Student: The target is an Mrr-like N-terminal domain-containing restriction system protein from candidate division MSBL1, possibly just one domain: MHVASPNEYKEFRNTIKEVLSSAEEPMTWTEIKKKAKLKQKVPNNVWVRKMEKDIGLVRERSPKGTIWRLE

The starting antibody Fv is: VH: EVQLVESGGGLVQPGGSLRLSCAASGFTIRSSFLHWVRQAPGKGLEWIGEIFAKSGVTNVHEKFKDRFTISVDKAKNSAYLQMNSLRAEDTAVYYCTRRRRRGRRRRQAAVWGQGTLVTVSS VL: DIQLTQSPSSLSASVGDRVTITCRASESVLKYSVNYLQWYQQKPGKAPKLLIYAASKLQSGVPSRFSGSGSGTDFTLTISSLQPEDFATYYCQQKGEEYTFGQGTKLEIK

Folding the sequences together gives this model.
Amino acid sequence: MHVASPNEYKEFRNTIKEVLSSAEEPMTWTEIKKKAKLKQKVPNNVWVRKMEKDIGLVRERSPKGTIWRLE
Amino acid sequence: EVQLVESGGGLVQPGGSLRLSCAASGFTIRSSFLHWVRQAPGKGLEWIGEIFAKSGVTNVHEKFKDRFTISVDKAKNSAYLQMNSLRAEDTAVYYCTRRRRRGRRRRQAAVWGQGTLVTVSS
Amino acid sequence: DIQLTQSPSSLSASVGDRVTITCRASESVLKYSVNYLQWYQQKPGKAPKLLIYAASKLQSGVPSRFSGSGSGTDFTLTISSLQPEDFATYYCQQKGEEYTFGQGTKLEIK
């Protein structure tokens, strides 16, 4: 079982922060993954909850699915 | 009207300490990244660091980590820059700024304060 | 830490001139198909004002005579026809884990 290191979370968090802060519109996970060329198929829920605290990540329902934005 | 106002600058001797304040009005800092940037007289801009107000998580440039600390007081809607072991080269105008960000309904523009002058001299 | 070097350090120009200012990064600022580079204008005694973000996107309220171009390590700010209010100092900024500014380019009236 692979256990993600603190550095892996930090790199992922910084990626999400950078992508969302430069985006013109809120983004779905699929859009984020494609833009940042992330290998994960599904977002890590532990990291998502931590990012809500650390960088103000918000996930909301929308007509195009769950969108991600910064507070 | 959205504003950031820096205060606390002044004359201080080398080796001294000073705490700068950045008071926000027209928005709550809770969901904001706030940055400190300085500019020595006649010189260019220098980034010091940032803080996410909600969590208090900071990112301070390696050059300043051992002497400068960034903090927030959400109740006072303010951010702070604590500067210790001041040197002559720390003489500068110090700005706080909120980066452009996406709000719930619309984008929010970057905001800069007017700056506060710190002079480090004997 | 990414260093940004601007050219020229200063220049003189007349109202109506086309001006280009360059910014070179010591390593690429292109991440996730976005160039993490901004341009600021600063007038004496005033705080900086954001002009361009993501290398080429014009900030709301900034006149269209300003434009940015480039990718990776080499970037250009262009003012297509100088106006009297454009005489200022211009800075590029990169937005890595630690942010850095270029040393600035002072644009003076000829």

Where do they meet?

Tutor: Every structure and binding effect here comes from computation rather than measurement. Numbering is sequential along each chain, and residues without a VH or VL label are the target's. VL faces the helix carrying N14, T15 and E18. VH covers K17 and K53 through G56, and pairs basic side chains with E24, E25 and E71.

Student: In VL, Y to D at position 36 and G to E at position 96: keep or toss?

Tutor: Toss; predicted binding worsens, and no reliable pose emerges. VL Y36 originally rests against E18 and hydrogen-bonds to its backbone. Two new acids near that glutamate probably repel it.

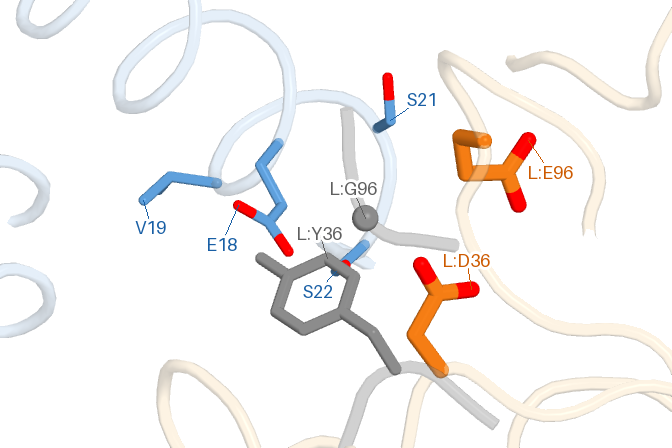
VL Y36 and G96 (gray) become D36 and E96 (orange), beside target E18, V19, S21 and S22 (blue). Only one of the repeated predictions is pictured each time, with dashes for its possible hydrogen bonds; the description keeps to bonds found in a majority of the models.

Student: Is V to I at VL position 34, with E to L at VL position 97, neutral?

Tutor: No, it's predicted to help, making this the best design so far. In CDR-L1, VL I34 meets E18, whereas valine only grazes the target. In CDR-L3, VL L97 trades a hydrogen bond to N14 for packing against N7 and K10. Better packing may explain the gain, though neither replacement is isolated.

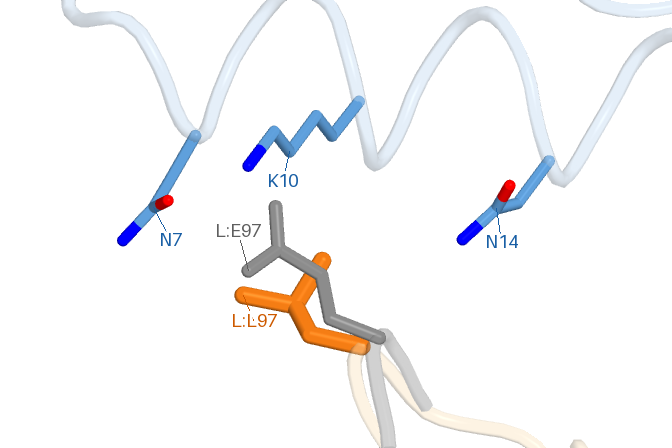
VL E97 becomes L97 near target N7, K10 and N14, with the old binder overlaid on the new pose.

Student: Does F to R at VH position 52, with L to W at VL position 97, tighten or loosen binding?

Tutor: It's predicted to loosen greatly, leaving no dependable pose. Arginine may disrupt the aromatic packing of VH F52 along K53 through G56, or tryptophan may be too bulky.

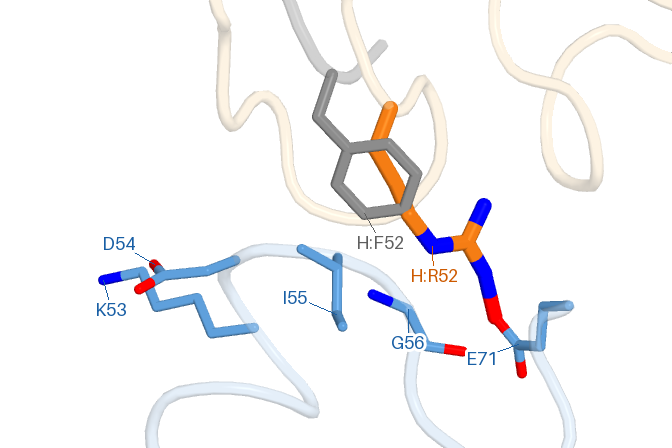
VH F52 becomes R52 near target K53 through G56 and E71.

Student: G to K at VL position 96: keep or toss?

Tutor: Toss; computed binding worsens. Glycine only brushes N14, and the lysine variant cannot be placed confidently. Perhaps a long side chain doesn't fit among its present neighbours.

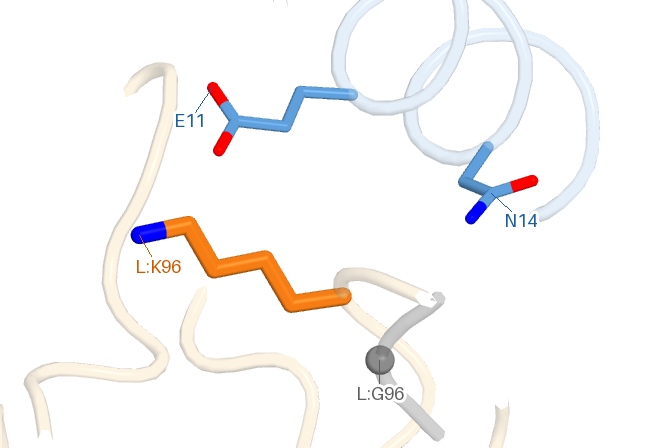
VL G96 becomes K96 near target E11 and N14.

Student: Is R to P at VH position 102 neutral?

Tutor: No, it's predicted to hurt. This CDR-H3 residue still touches S21 but loses its hydrogen bond to the E24 backbone. VH R100 also loses its salt bridge to E18, suggesting that rigid proline distorts the loop.

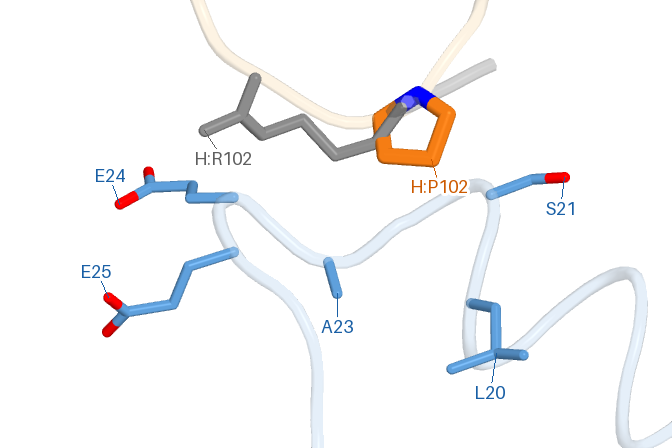
VH R102 becomes P102 near target S21, E24 and E25.

Student: In VH, K to I at position 54 and S to N at position 55: tighter or looser?

Tutor: Much looser in the prediction, with no trustworthy pose. In CDR-H2, VH K54 forms a salt bridge with E71, and VH S55 hydrogen-bonds to the K53 backbone. Isoleucine lacks the charge, and asparagine may fit poorly.

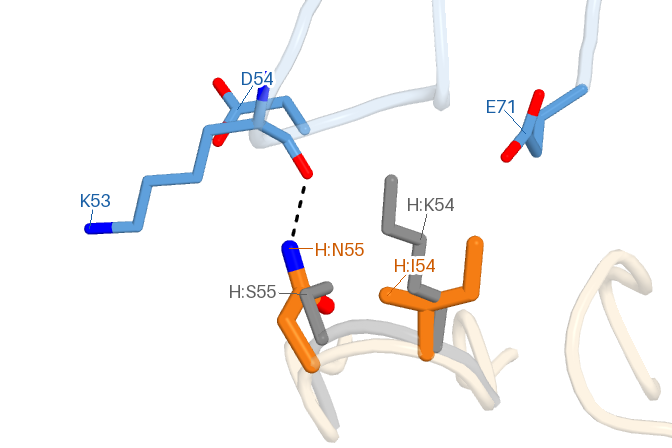
VH K54 and S55 become I54 and N55 near target K53, D54 and E71.

Student: Y to E at VL position 32: keep or toss?

Tutor: Toss; modelled binding weakens. Tyrosine spans E11, F12, T15 and L38, while glutamate retains only the last two. This partly hydrophobic patch probably prefers a ring to an acid.

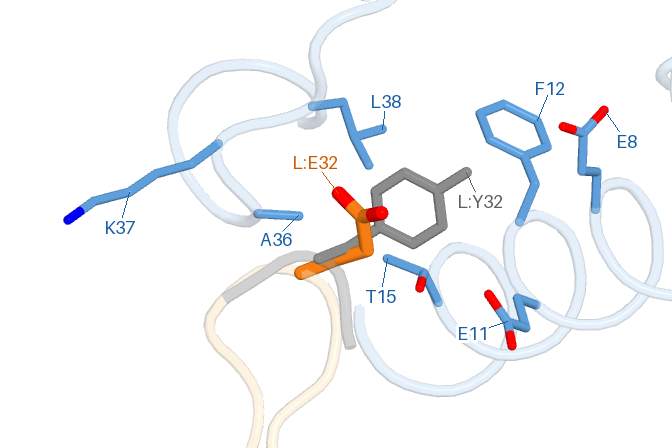
VL Y32 becomes E32 near target E11, F12, T15 and L38.

Student: Is F to W at VH position 33 neutral?

Tutor: Yes, predicted binding is about the same, so phenylalanine stays. Either ring lies against K17 and I55. The pose shifts, with gains and losses elsewhere apparently balancing.

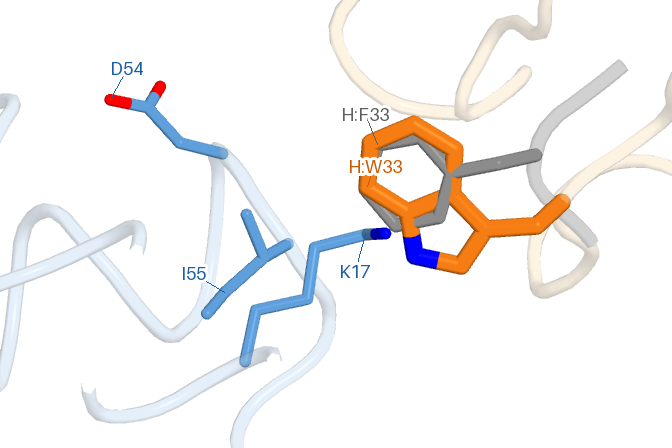
VH F33 becomes W33 near target K17, D54 and I55.

Student: In VL, Y to L at position 36 and G to K at position 96: tighter or looser?

Tutor: Much tighter, by prediction, and both carry forward. VL L36 gives up tyrosine's hydrogen bonds but sits against T15 and E18. VL K96 gains a salt bridge to E11, and its backbone hydrogen-bonds to N14. Since this lysine hurts alone, the smaller leucine may let it settle against the helix.

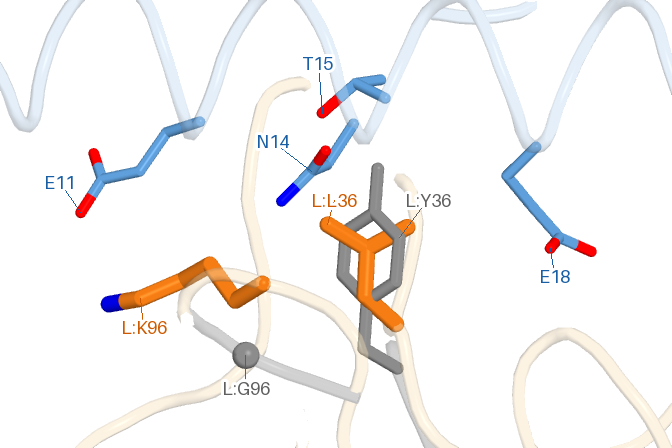
VL Y36 and G96 become L36 and K96 near target E11, N14, T15 and E18.

Student: L to K at VL position 36: keep or toss?

Tutor: Toss; expected binding falls sharply. Lysine hydrogen-bonds to T15 but loses the packing against E18, despite their opposite charges. VH R99 also loses contacts. Leucine's shape seems more useful here than a charge.

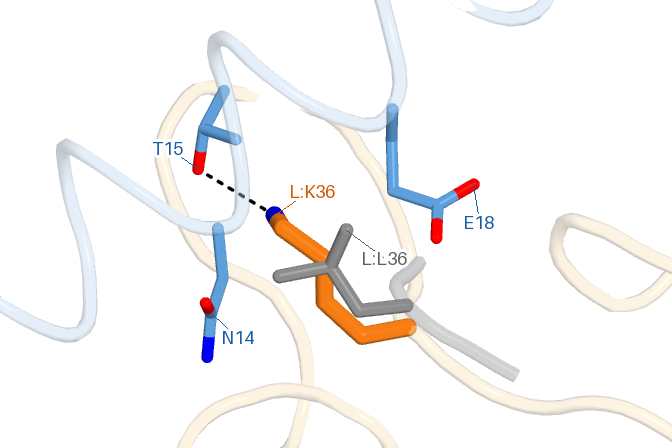
VL L36 becomes K36 near target N14, T15 and E18.

Student: Is K to L at VH position 54, with R to G at VH position 107, neutral?

Tutor: No, it's computed to be detrimental. The respective salt bridges to E71 and E24 disappear, along with arginine's hydrogen bonds to the S22 and A23 backbone. Either replacement could be responsible.

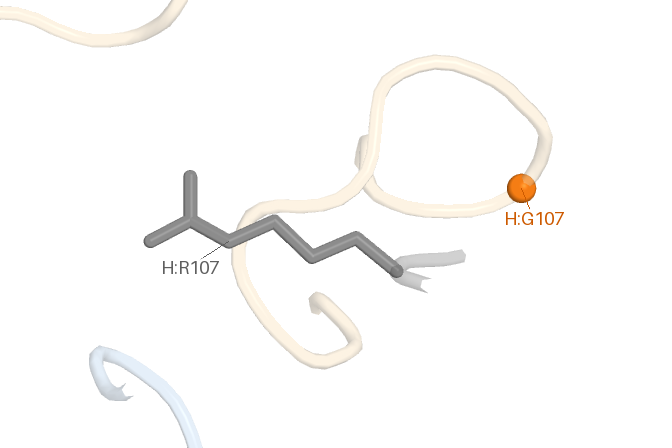
VH R107 becomes G107, with the old binder overlaid on the new pose and no target residue near enough to draw.

Student: S to N at VH position 31 and K to G at VL position 96: tighter or looser?

Tutor: Far looser, as modelled. VH N31 loses serine's hydrogen bond to E71, and VL G96 loses the bonds to E11 and N14. The missing salt bridge plausibly matters, but the effects aren't separated.

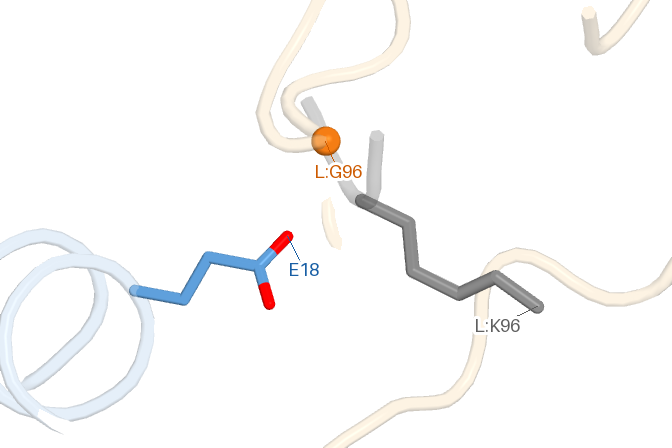
VL K96 becomes G96 near target E18, with the old binder overlaid on the new pose.

Student: R to K at VH position 107: keep or toss?

Tutor: Keep; predicted binding improves, giving a new best design so far. Lysine preserves the salt bridge to E24 while dropping arginine's hydrogen bonds to S22 and A23. These contacts don't explain the gain.

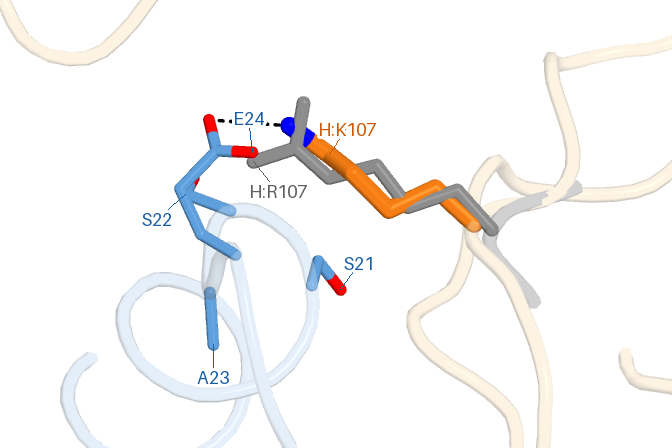
VH R107 becomes K107 near target S21 through E24.

Student: Is S to N at VH position 31, with R to Q at VH position 101, neutral?

Tutor: No, predicted binding suffers badly. VH N31 still touches E71, but VH Q101 loses arginine's packing and hydrogen bonds at L70 and E71. VH R99 lets go there too. Arginine's reach probably helps secure this end of the target.

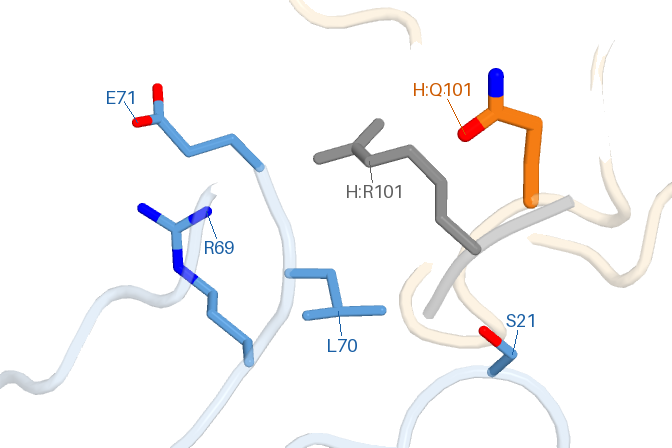
VH R101 becomes Q101 near target S21, R69, L70 and E71.

Student: Q to R at VH position 108 and Q to E at VL position 59: tighter or looser?

Tutor: Looser, by prediction. Neither position holds a stable target contact before or after, so the cause may be indirect; VH R100 does lose hydrogen bonds to S21.

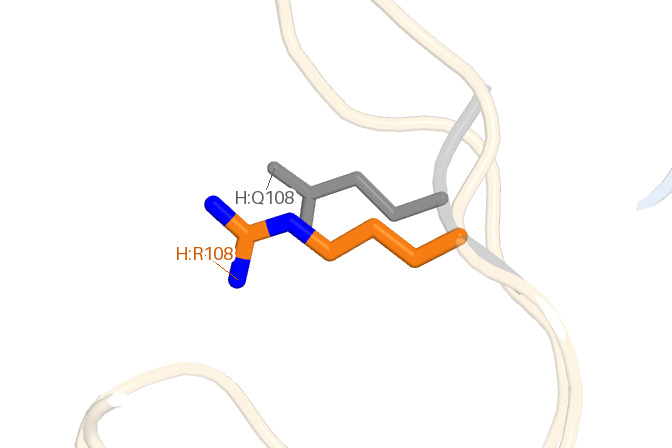
VH Q108 becomes R108, with no target residue near enough to draw.

Student: In VH, S to N at position 31 and R to K at position 104: keep or toss?

Tutor: Toss; computed binding worsens. VH N31 still touches E71, and VH K104 still touches R69, without arginine's close approach of like charges. The contacts offer no clear explanation.

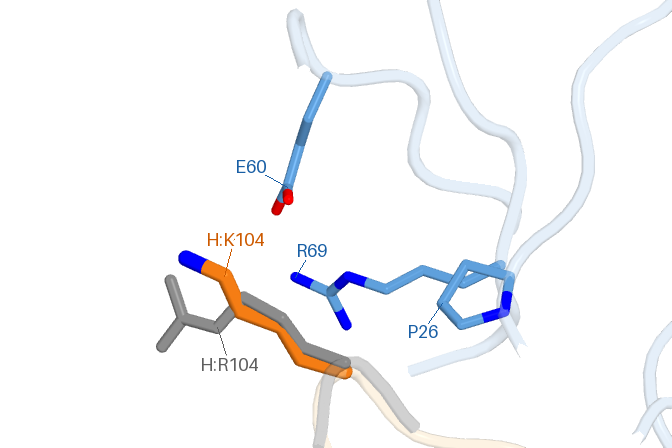
VH R104 becomes K104 near target P26, E60 and R69.

Student: Which design is best overall?

Tutor: The one carrying VL I34, VL L36, VL K96, VL L97 and VH K107. It has a confidently modelled interface and far better predicted binding than the start: VH: EVQLVESGGGLVQPGGSLRLSCAASGFTIRSSFLHWVRQAPGKGLEWIGEIFAKSGVTNVHEKFKDRFTISVDKAKNSAYLQMNSLRAEDTAVYYCTRRRRRGRRRKQAAVWGQGTLVTVSS VL: DIQLTQSPSSLSASVGDRVTITCRASESVLKYSINLLQWYQQKPGKAPKLLIYAASKLQSGVPSRFSGSGSGTDFTLTISSLQPEDFATYYCQQKKLEYTFGQGTKLEIK

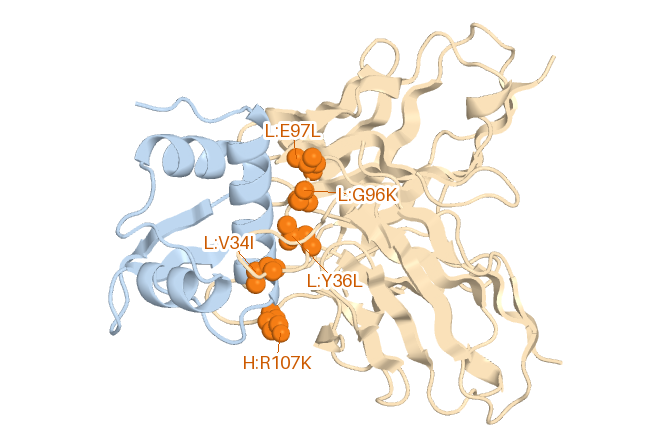
The final complex, with the target pale blue, the binder pale orange and replaced side chains as orange spheres.

Student: What does this target want from a binder?

Tutor: The predictions favor positive side chains facing its glutamates: VL K96 at E11, VH R100 at E18, VH K107 at E24 and VH K54 at E71. They also favor long hydrogen-bond donors, VH R101 and VH R102, reaching its backbone.

For packing, they favor aromatics at VL position 32 and VH positions 33 and 52, and branched hydrophobic residues at VL positions 34, 36 and 97. Several preferences rest on paired replacements, and VL K96 is favored with VL L36 but not with VL Y36.

They disfavor acids at VL positions 32, 36 and 96, lysine at VL position 36, and proline at VH position 102. Positive charge appears to help only where the side chain also fits.